An arginine sits midway along a strand of the target, a DNA-binding protein from the FCB group, offering a long flank to lean against and a positive tip to pair with. Facing it is an 86-residue minibinder. All structures and binding outcomes here are computed, with none measured.

Target sequence: MRIQLSGLHEEPHTFNRKCSAVIYFDDIETFPDDLSIRATVNREGNSLRLLIDAELTGCFNCDRCGAPLKNQYHCREEFFFMFEEDDHSLEDHESGIIPRGALELDISQEIRDTIILTLPYQHFCTEDCRGICPKCGVDLNKKECKCQHDNVEPRWEALKELKKKKK

Starting binder: SFSAEELIEEAIEAALEQANPEVLEKDAEEIKDVLESLEREGLKVEPIEVNGFTLYLASGKNVASVYAQRGDRLRLLIQESFEPPQ

Predicted complex (target, then binder):
């Protein structure tokens, strides 16, 4: 997604994009639906503020029970750019510097970063997911397990006894 | 301000070079319904032939979009719009 830098004034300029997620992520199984992106650009003297709002569907598996999940996510992140000043161009490989005379800004990486940084690292079907029985593999959210579990490992039994003595 | 030509190139790359048929078939709609809706919105619609595919560029004052055709169906590949400043 490219933003034309000519004609940017100090009021906000808003650009919208709806597109296939494959433009940004080569993973249609995780991101099966279109992305909706809203980029708001403010120029403030020699700096430029970029606000990205992205909405997408994400397909994950619950990290406790393995159940498939399909959720809507709103990802939001803010970025700052400085226009290159004279005599500083020798280190123009630094993040957040717009080269002198640039006509456009490619924000594709900022869009990817907004989504990657904002999506949860772990995914759960519910806050109180009971998970999978470690012995038989049954989904404890759907069925009661008949397996006998050792209620306490030896070290856990010791902890329970310490807890009783402290009361 | 945006360039319709850049949108077309990006849509072509997304649809053709990645060659993902699921992108082309997912959420596809009847071509007649899509073209009538775009015309009702006052958009200029242009067909574009690329490597045996037909794309449709729909453009207006503050919006441009590219659709891919497969059979009698159209699928939105990319839409970009500009909101006037407040």
């Amino acid at each position: 997604m490219r933003i034309q830098l000519s004609g940017l004034h100090e009021e906000p300029h808003t650009f919208n994009r709806k597109c296939s997620a494959v433009i940004y992520f080569d993973d249609i199984e995780t991101f099966p639906d279109d992305l909706s992106i809203r980029a708001t650009v403010n120029r403030e003297g020699n700096s430029l503020r970029l606000l990205i709002d992205a909405e997408l569907t994400g397909c994950f598996n619950c990290d406790r029970c393995g159940a498939p999940l399909k959720n809507q996510y709103h990802c939001r992140e803010e970025f700052f750019f400085m226009f290159e000043e004279d005599d500083h161009s020798l280190e123009d490989h630094e993040s957040g510097i717009i080269p002198r005379g640039a006509l456009e800004l490619d924000i594709s990486q900022e869009i990817r970063d907004t989504i990657i940084l904002t999506l949860p690292y772990q995914h759960f079907c519910t806050e109180d997911c009971r998970g999978i029985c470690p012995k038989c593999g049954v989904d404890l959210n759907k069925k009661e397990c008949k397996c006998q579990h050792d209620n306490v490992e030896p070290r856990w039994e010791a902890l329970k006894e310490l807890k009783k003595k402290k009361k | 301000s945006f360039s319709a030509e850049e949108l077309i190139e990006e849509a072509i790359e997304a649809a053709l070079e990645q060659a993902n048929p699921e992108v082309l078939e997912k959420d596809a709609e009847e071509i007649k319904d899509v073209l009538e809706s775009l015309e009702r919105e006052g958009l200029k619609v242009e067909p574009i032939e690329v490597n045996g595919f037909t794309l449709y560029l729909a453009s207006g004052k503050n919006v441009a979009s590219v659709y891919a055709q497969r059979g009698d169906r159209l699928r939105l590949l990319i839409q970009e719009s500009f909101e006037p400043p407040q």

That arginine is target Arg17. The binder's fourth strand pairs with the target's backbone from Thr14 to Ser20, while its first two helices reach target Val22 and Ile23. Below, residues belong to the binder unless assigned to the target.

## Trial 1: E80K and P85W

How does a variant with E80K and P85W stack up against the starting design?

Result: Far behind in predicted binding, so both mutations are dropped. Glu80, on the fourth strand, forms a salt bridge with target Arg17, and Pro85, in the tail, rests against target Glu11 and His13. The variant cannot be placed reliably, so its contacts are unknown. Lysine may repel the arginine, or tryptophan may be too bulky.

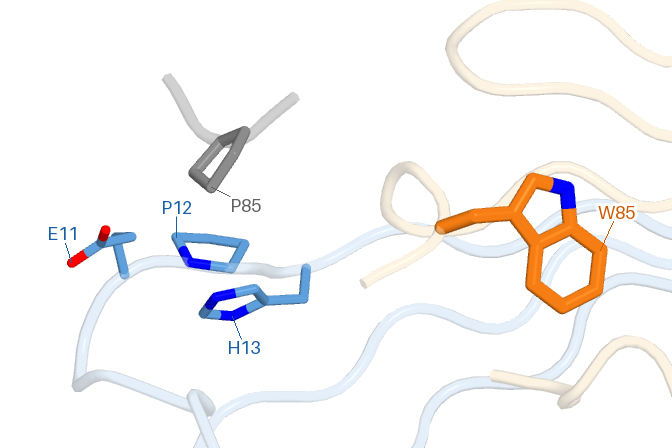
P85W, laid onto the earlier design's pose near target Glu11, Pro12 and His13, with the old side chain gray, the new one orange and target residues blue. Dashes in these pictures mark polar contacts in a single prediction; some don't hold up in repeat predictions, and the text doesn't count them.

## Trial 2: S81Q and P85T

Do S81Q and P85T cost the binder affinity?

Result: Yes, predicted affinity falls, and neither is kept. Gln81 preserves serine's backbone pairing with target Asn16. Thr85 keeps proline's contacts and adds a hydrogen bond to target Glu11, but Phe82 loses touch with target His13. Proline's rigidity may steady this end of the binder, though either mutation could be responsible.

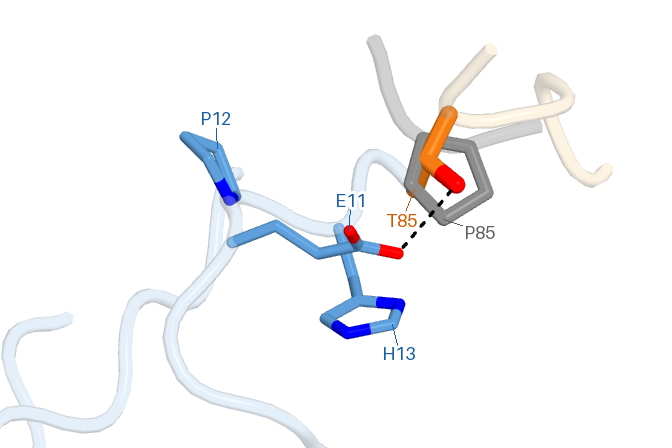
P85T beside target Glu11, Pro12 and His13.

## Trial 3: A14R and N20L

If only improvements are worth making, does A14R with N20L qualify?

Result: It doesn't; predicted binding is flat. In the first helix, Arg14 touches target Ile23 just as alanine does. Loop residue Asn20 only grazes target Ile28, and leucine finds no lasting partner, so neither adds a contact.

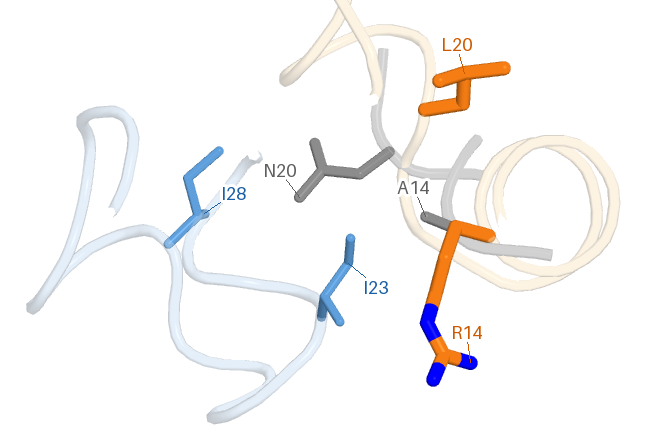
A14R and N20L with target Ile23 and Ile28.

## Trial 4: K26R

Does K26R make the binder less sticky?

Result: No, it is predicted to be about equally sticky. Loop residue Lys26 forms a salt bridge with target Asp33. Arginine keeps that bridge, and also touches target Pro32 and hydrogen-bonds to its backbone. Either positive side chain seems to serve, and the starting design stays.

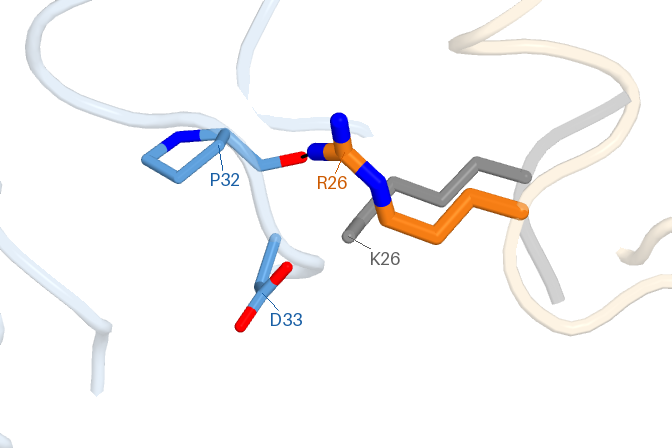
K26R beside target Pro32 and Asp33.

## Trial 5: E6V and F82Y

Where do E6V and F82Y leave the binder against the best design so far?

Result: Ahead in predicted binding, and both are carried forward. Glu6, in the first helix, lies near the like charge of target Glu104; valine removes that pairing and merely brushes target Arg2. Tyr82 keeps phenylalanine's contacts with target His13 and Phe15 and adds a hydrogen bond to the histidine. Pro85 also reaches target His9. Less repulsion and the new hydroxyl could each help, but their shares cannot be separated.

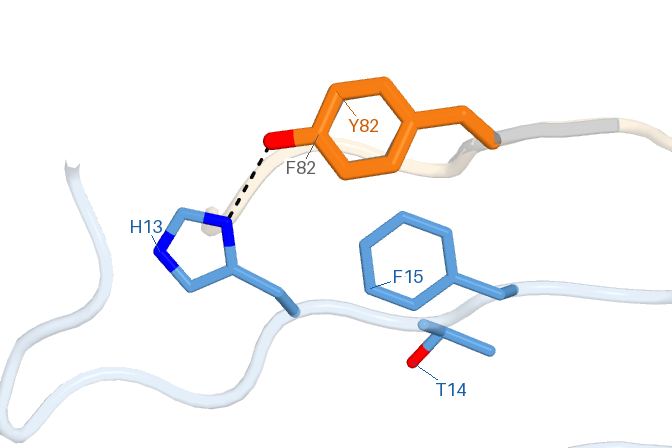
F82Y beside target His13, Thr14 and Phe15.

## Trial 6: F2Y and E80D

Is affinity lost with F2Y and E80D?

Result: No, predicted affinity is preserved, without a gain worth keeping. Near the chain's start, Tyr2 meets target Phe15, whereas phenylalanine has no stable partner. Asp80 retains the salt bridge to target Arg17. Contacts also shift around Gln18 and Ile78, to no net effect.

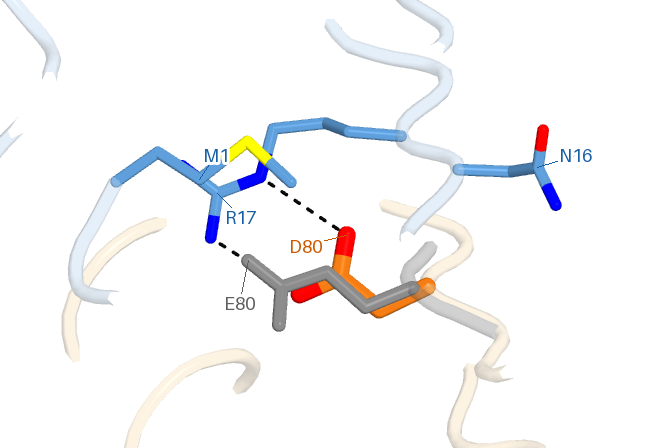
E80D with target Met1, Asn16 and Arg17.

## Trial 7: E80D

Does E80D alone earn a place as an improvement?

Result: It doesn't; predicted binding is level. Aspartate is one carbon shorter than glutamate, yet still lies against target Arg17 and pairs with its charge. The exact length of this acid appears unimportant.

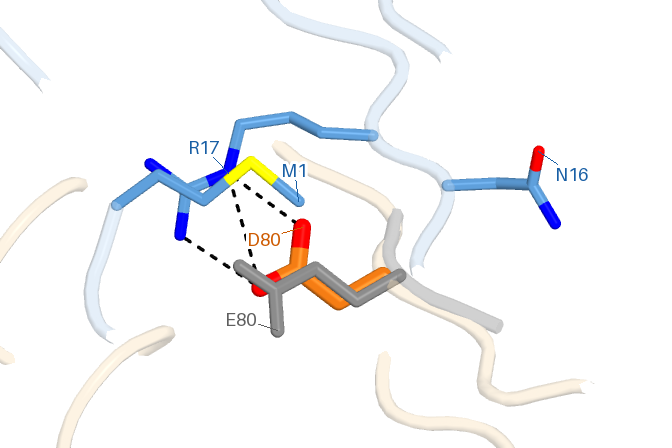
E80D on its own, near target Met1, Asn16 and Arg17.

## Trial 8: E17F and E83D

With E17F and E83D, does the binder's grip weaken?

Result: No, the modelled grip is much the same. In the first helix, Glu17 skims target Val22, while phenylalanine settles against target Val22 and Asp26. On the strand, Asp83 keeps the hydrogen bonds to target Thr14 and Asn16 but loses the salt bridge to target Arg38. A gain may offset a loss, or both may be minor.

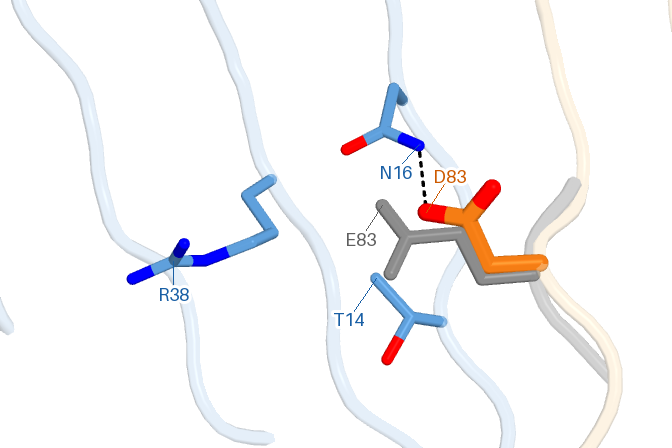
E83D with target Thr14, Asn16 and Arg38.

## Trial 9: E83Q

How does E83Q compare with the best design so far?

Result: Roughly level in predicted binding, so Glu83 stays. Glutamine gives up the links to target Asn16 and Arg38, keeping only the backbone pairing with target Thr14. This suggests the side chain adds little, perhaps because water competes well for such polar groups.

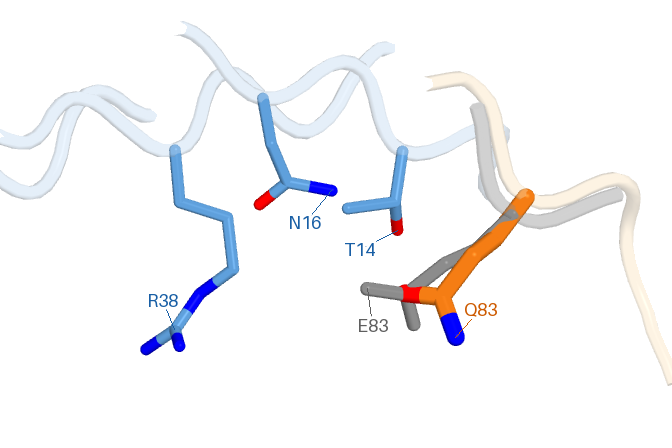
E83Q with target Thr14, Asn16 and Arg38.

## Trial 10: A14F and Y82R

Does the variant with A14F and Y82R give up affinity?

Result: No, predicted affinity holds about steady, and neither is adopted. Phe14 spreads over target Ser20, Val22 and Ile23, where alanine makes little contact. Arg82 still touches target Phe15 but loses tyrosine's hold on target His13, and Pro85 sheds contacts too. The helix may recover what the strand surrenders.

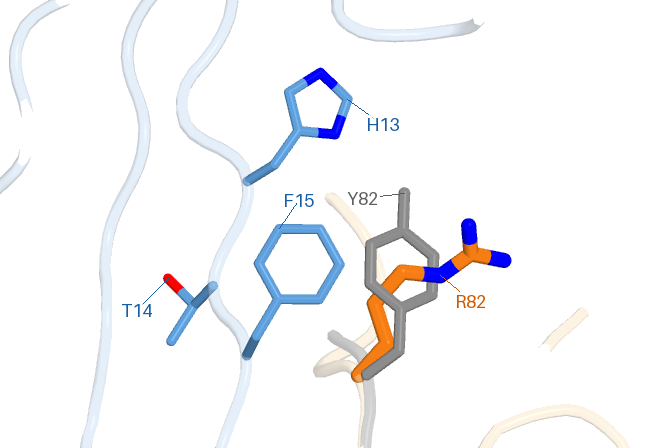
Y82R beside target His13, Thr14 and Phe15.

## Trial 11: A19L

On a budget that covers only better binders, does A19L qualify?

Result: It qualifies; predicted binding goes up, and Leu19 is carried forward. Neither alanine nor leucine at this loop position touches the target consistently. Elsewhere, Ser1 gains a hydrogen bond to target Ser6 and Phe2 meets target Gln4 and Phe15, while Lys26 loses its salt bridge. Leucine may alter how the binder sits, but no direct contact explains the gain.

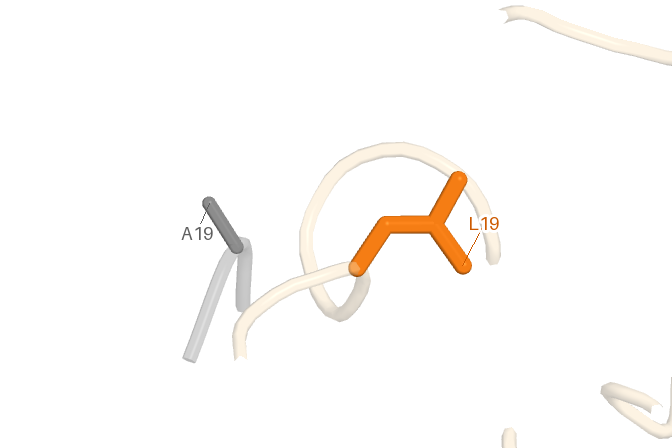
A19L, with the old binder laid onto the new pose and no target residue close enough to draw.

## Trial 12: Q18G and V23I

Do Q18G and V23I leave the binder less sticky?

Result: Yes, less sticky by prediction, and both are dropped. Gln18, in the first helix, hydrogen-bonds to the backbone of target Ser20 and touches target Ile23; glycine does neither. In the second helix, Ile23 keeps valine's contacts with target Ser20 and Val22. The gains at Ser1 and Phe2 also vanish. Glycine, which tends to loosen helices, is the likelier cause, though it is not tested alone.

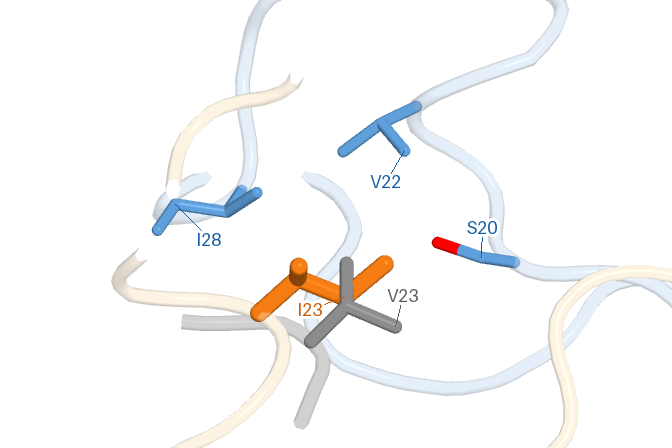
V23I with target Ser20, Val22 and Ile28.

## Trial 13: K26F

How does K26F fare against the best design so far?

Result: Behind it in predicted binding, so lysine stays. Lys26 now hydrogen-bonds to the backbone of target Pro32, which phenylalanine cannot do. Glu22 and Val23 lose their target contacts as well. Since arginine is tolerated here, a long, positive hydrogen-bond donor may help hold the neighbouring helix against the target.

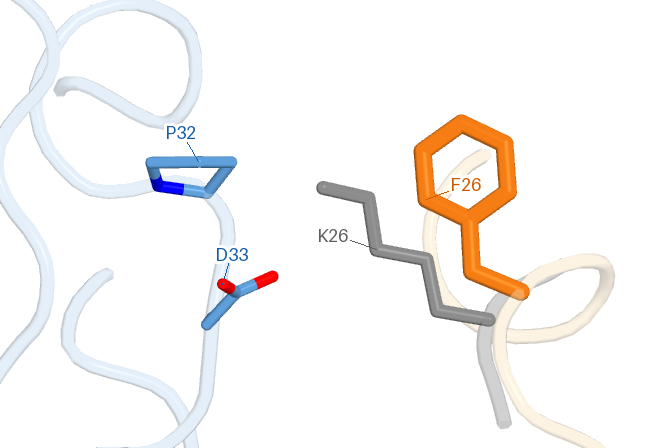
K26F near target Pro32 and Asp33.

## Trial 14: E22Q

Does E22Q sacrifice affinity?

Result: No, predicted affinity is essentially unchanged. In the second helix, glutamate and glutamine both lean on target Ile28, so the contact probably depends on shape more than charge.

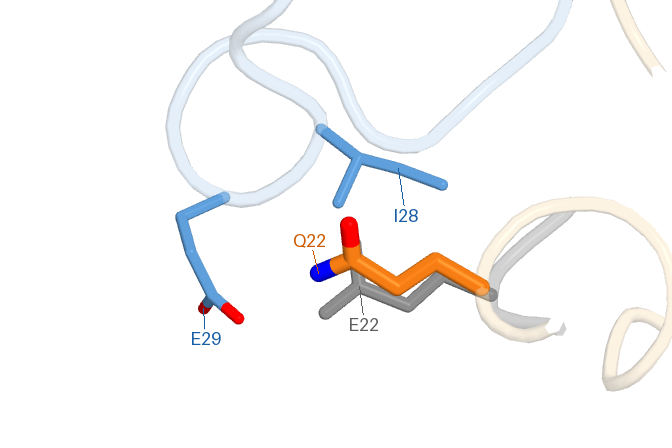
E22Q beside target Ile28 and Glu29.

## Trial 15: S1H and E10I

Do S1H and E10I make the cut as an improvement?

Result: They don't; predicted binding is flat. His1 keeps serine's hydrogen bond to target Ser6, which uses the binder's backbone. In the first helix, Ile10 still touches target Arg2 but forfeits glutamate's salt bridges to target Arg2 and Arg17. The contacts do not explain why this costs so little.

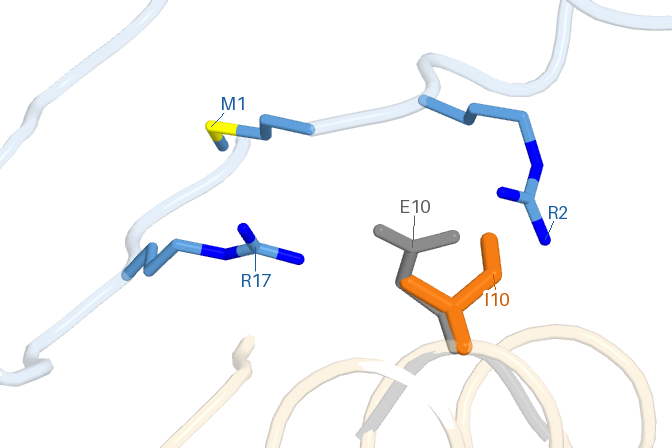
E10I with target Met1, Arg2 and Arg17.

## Trial 16: I78T and S81N

Is the binder any less sticky with I78T and S81N?

Result: No, it is predicted to stick about as well. Thr78 trades isoleucine's contact with target Arg17 for a hydrogen bond to the backbone of target Lys18. Asn81 keeps serine's hydrogen bonds to target Asn16 and lies more closely against it. The strand seems to accept these small polar residues.

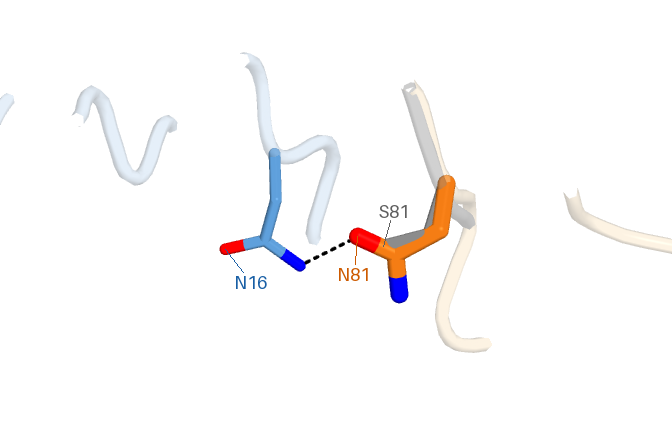
S81N beside target Asn16.

## Trial 17: L76Q

How does L76Q measure up to the best design so far?

Result: Roughly level in predicted binding, and it is not kept. Early in the fourth strand, both leucine and glutamine only glance off target Lys18, so there is probably little to gain or lose.

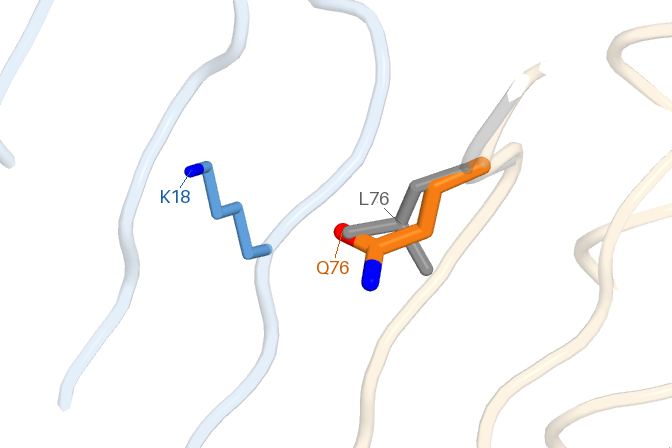
L76Q near target Lys18.

## What this target wants

The best design overall comes from trial 11 and carries E6V, A19L and F82Y. It is predicted to bind far better than the start, with a confidently modelled interface.

Final binder: SFSAEVLIEEAIEAALEQLNPEVLEKDAEEIKDVLESLEREGLKVEPIEVNGFTLYLASGKNVASVYAQRGDRLRLLIQESYEPPQ

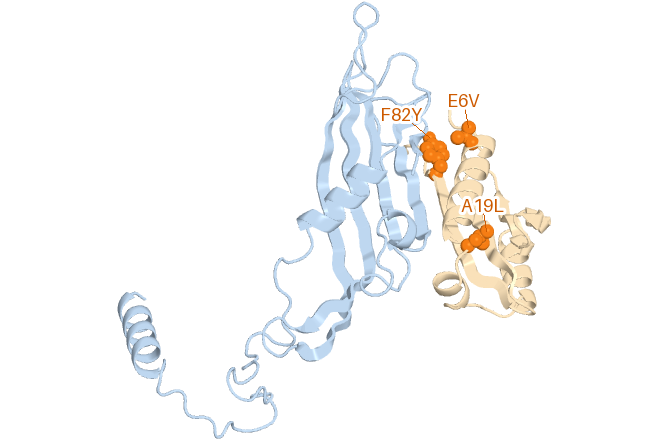
The final complex, with the target pale blue, the binder pale orange and side chains that differ from the start as orange spheres.

The predictions favor a binder strand whose backbone, at positions 79, 81 and 83, pairs with target Lys18, Asn16 and Thr14. Along it, they favor an acid of either length at 80 facing target Arg17, followed by proline at 85 in the tail. Tyrosine at 82, against target His13 and Phe15, is favored together with valine at 6, although arginine at 82 is tolerated alongside phenylalanine at 14.

Away from the strand, they favor glutamine at 18 near target Ser20, leucine at 19, and lysine or arginine at 26 near target Pro32 and Asp33. The charges at 10, 22 and 83 appear negotiable.

The clearest thing to avoid is phenylalanine at 26. The pairs E80K with P85W, S81Q with P85T, and Q18G with V23I also lower predicted binding, the first severely, though no single mutation within them can be assigned the blame.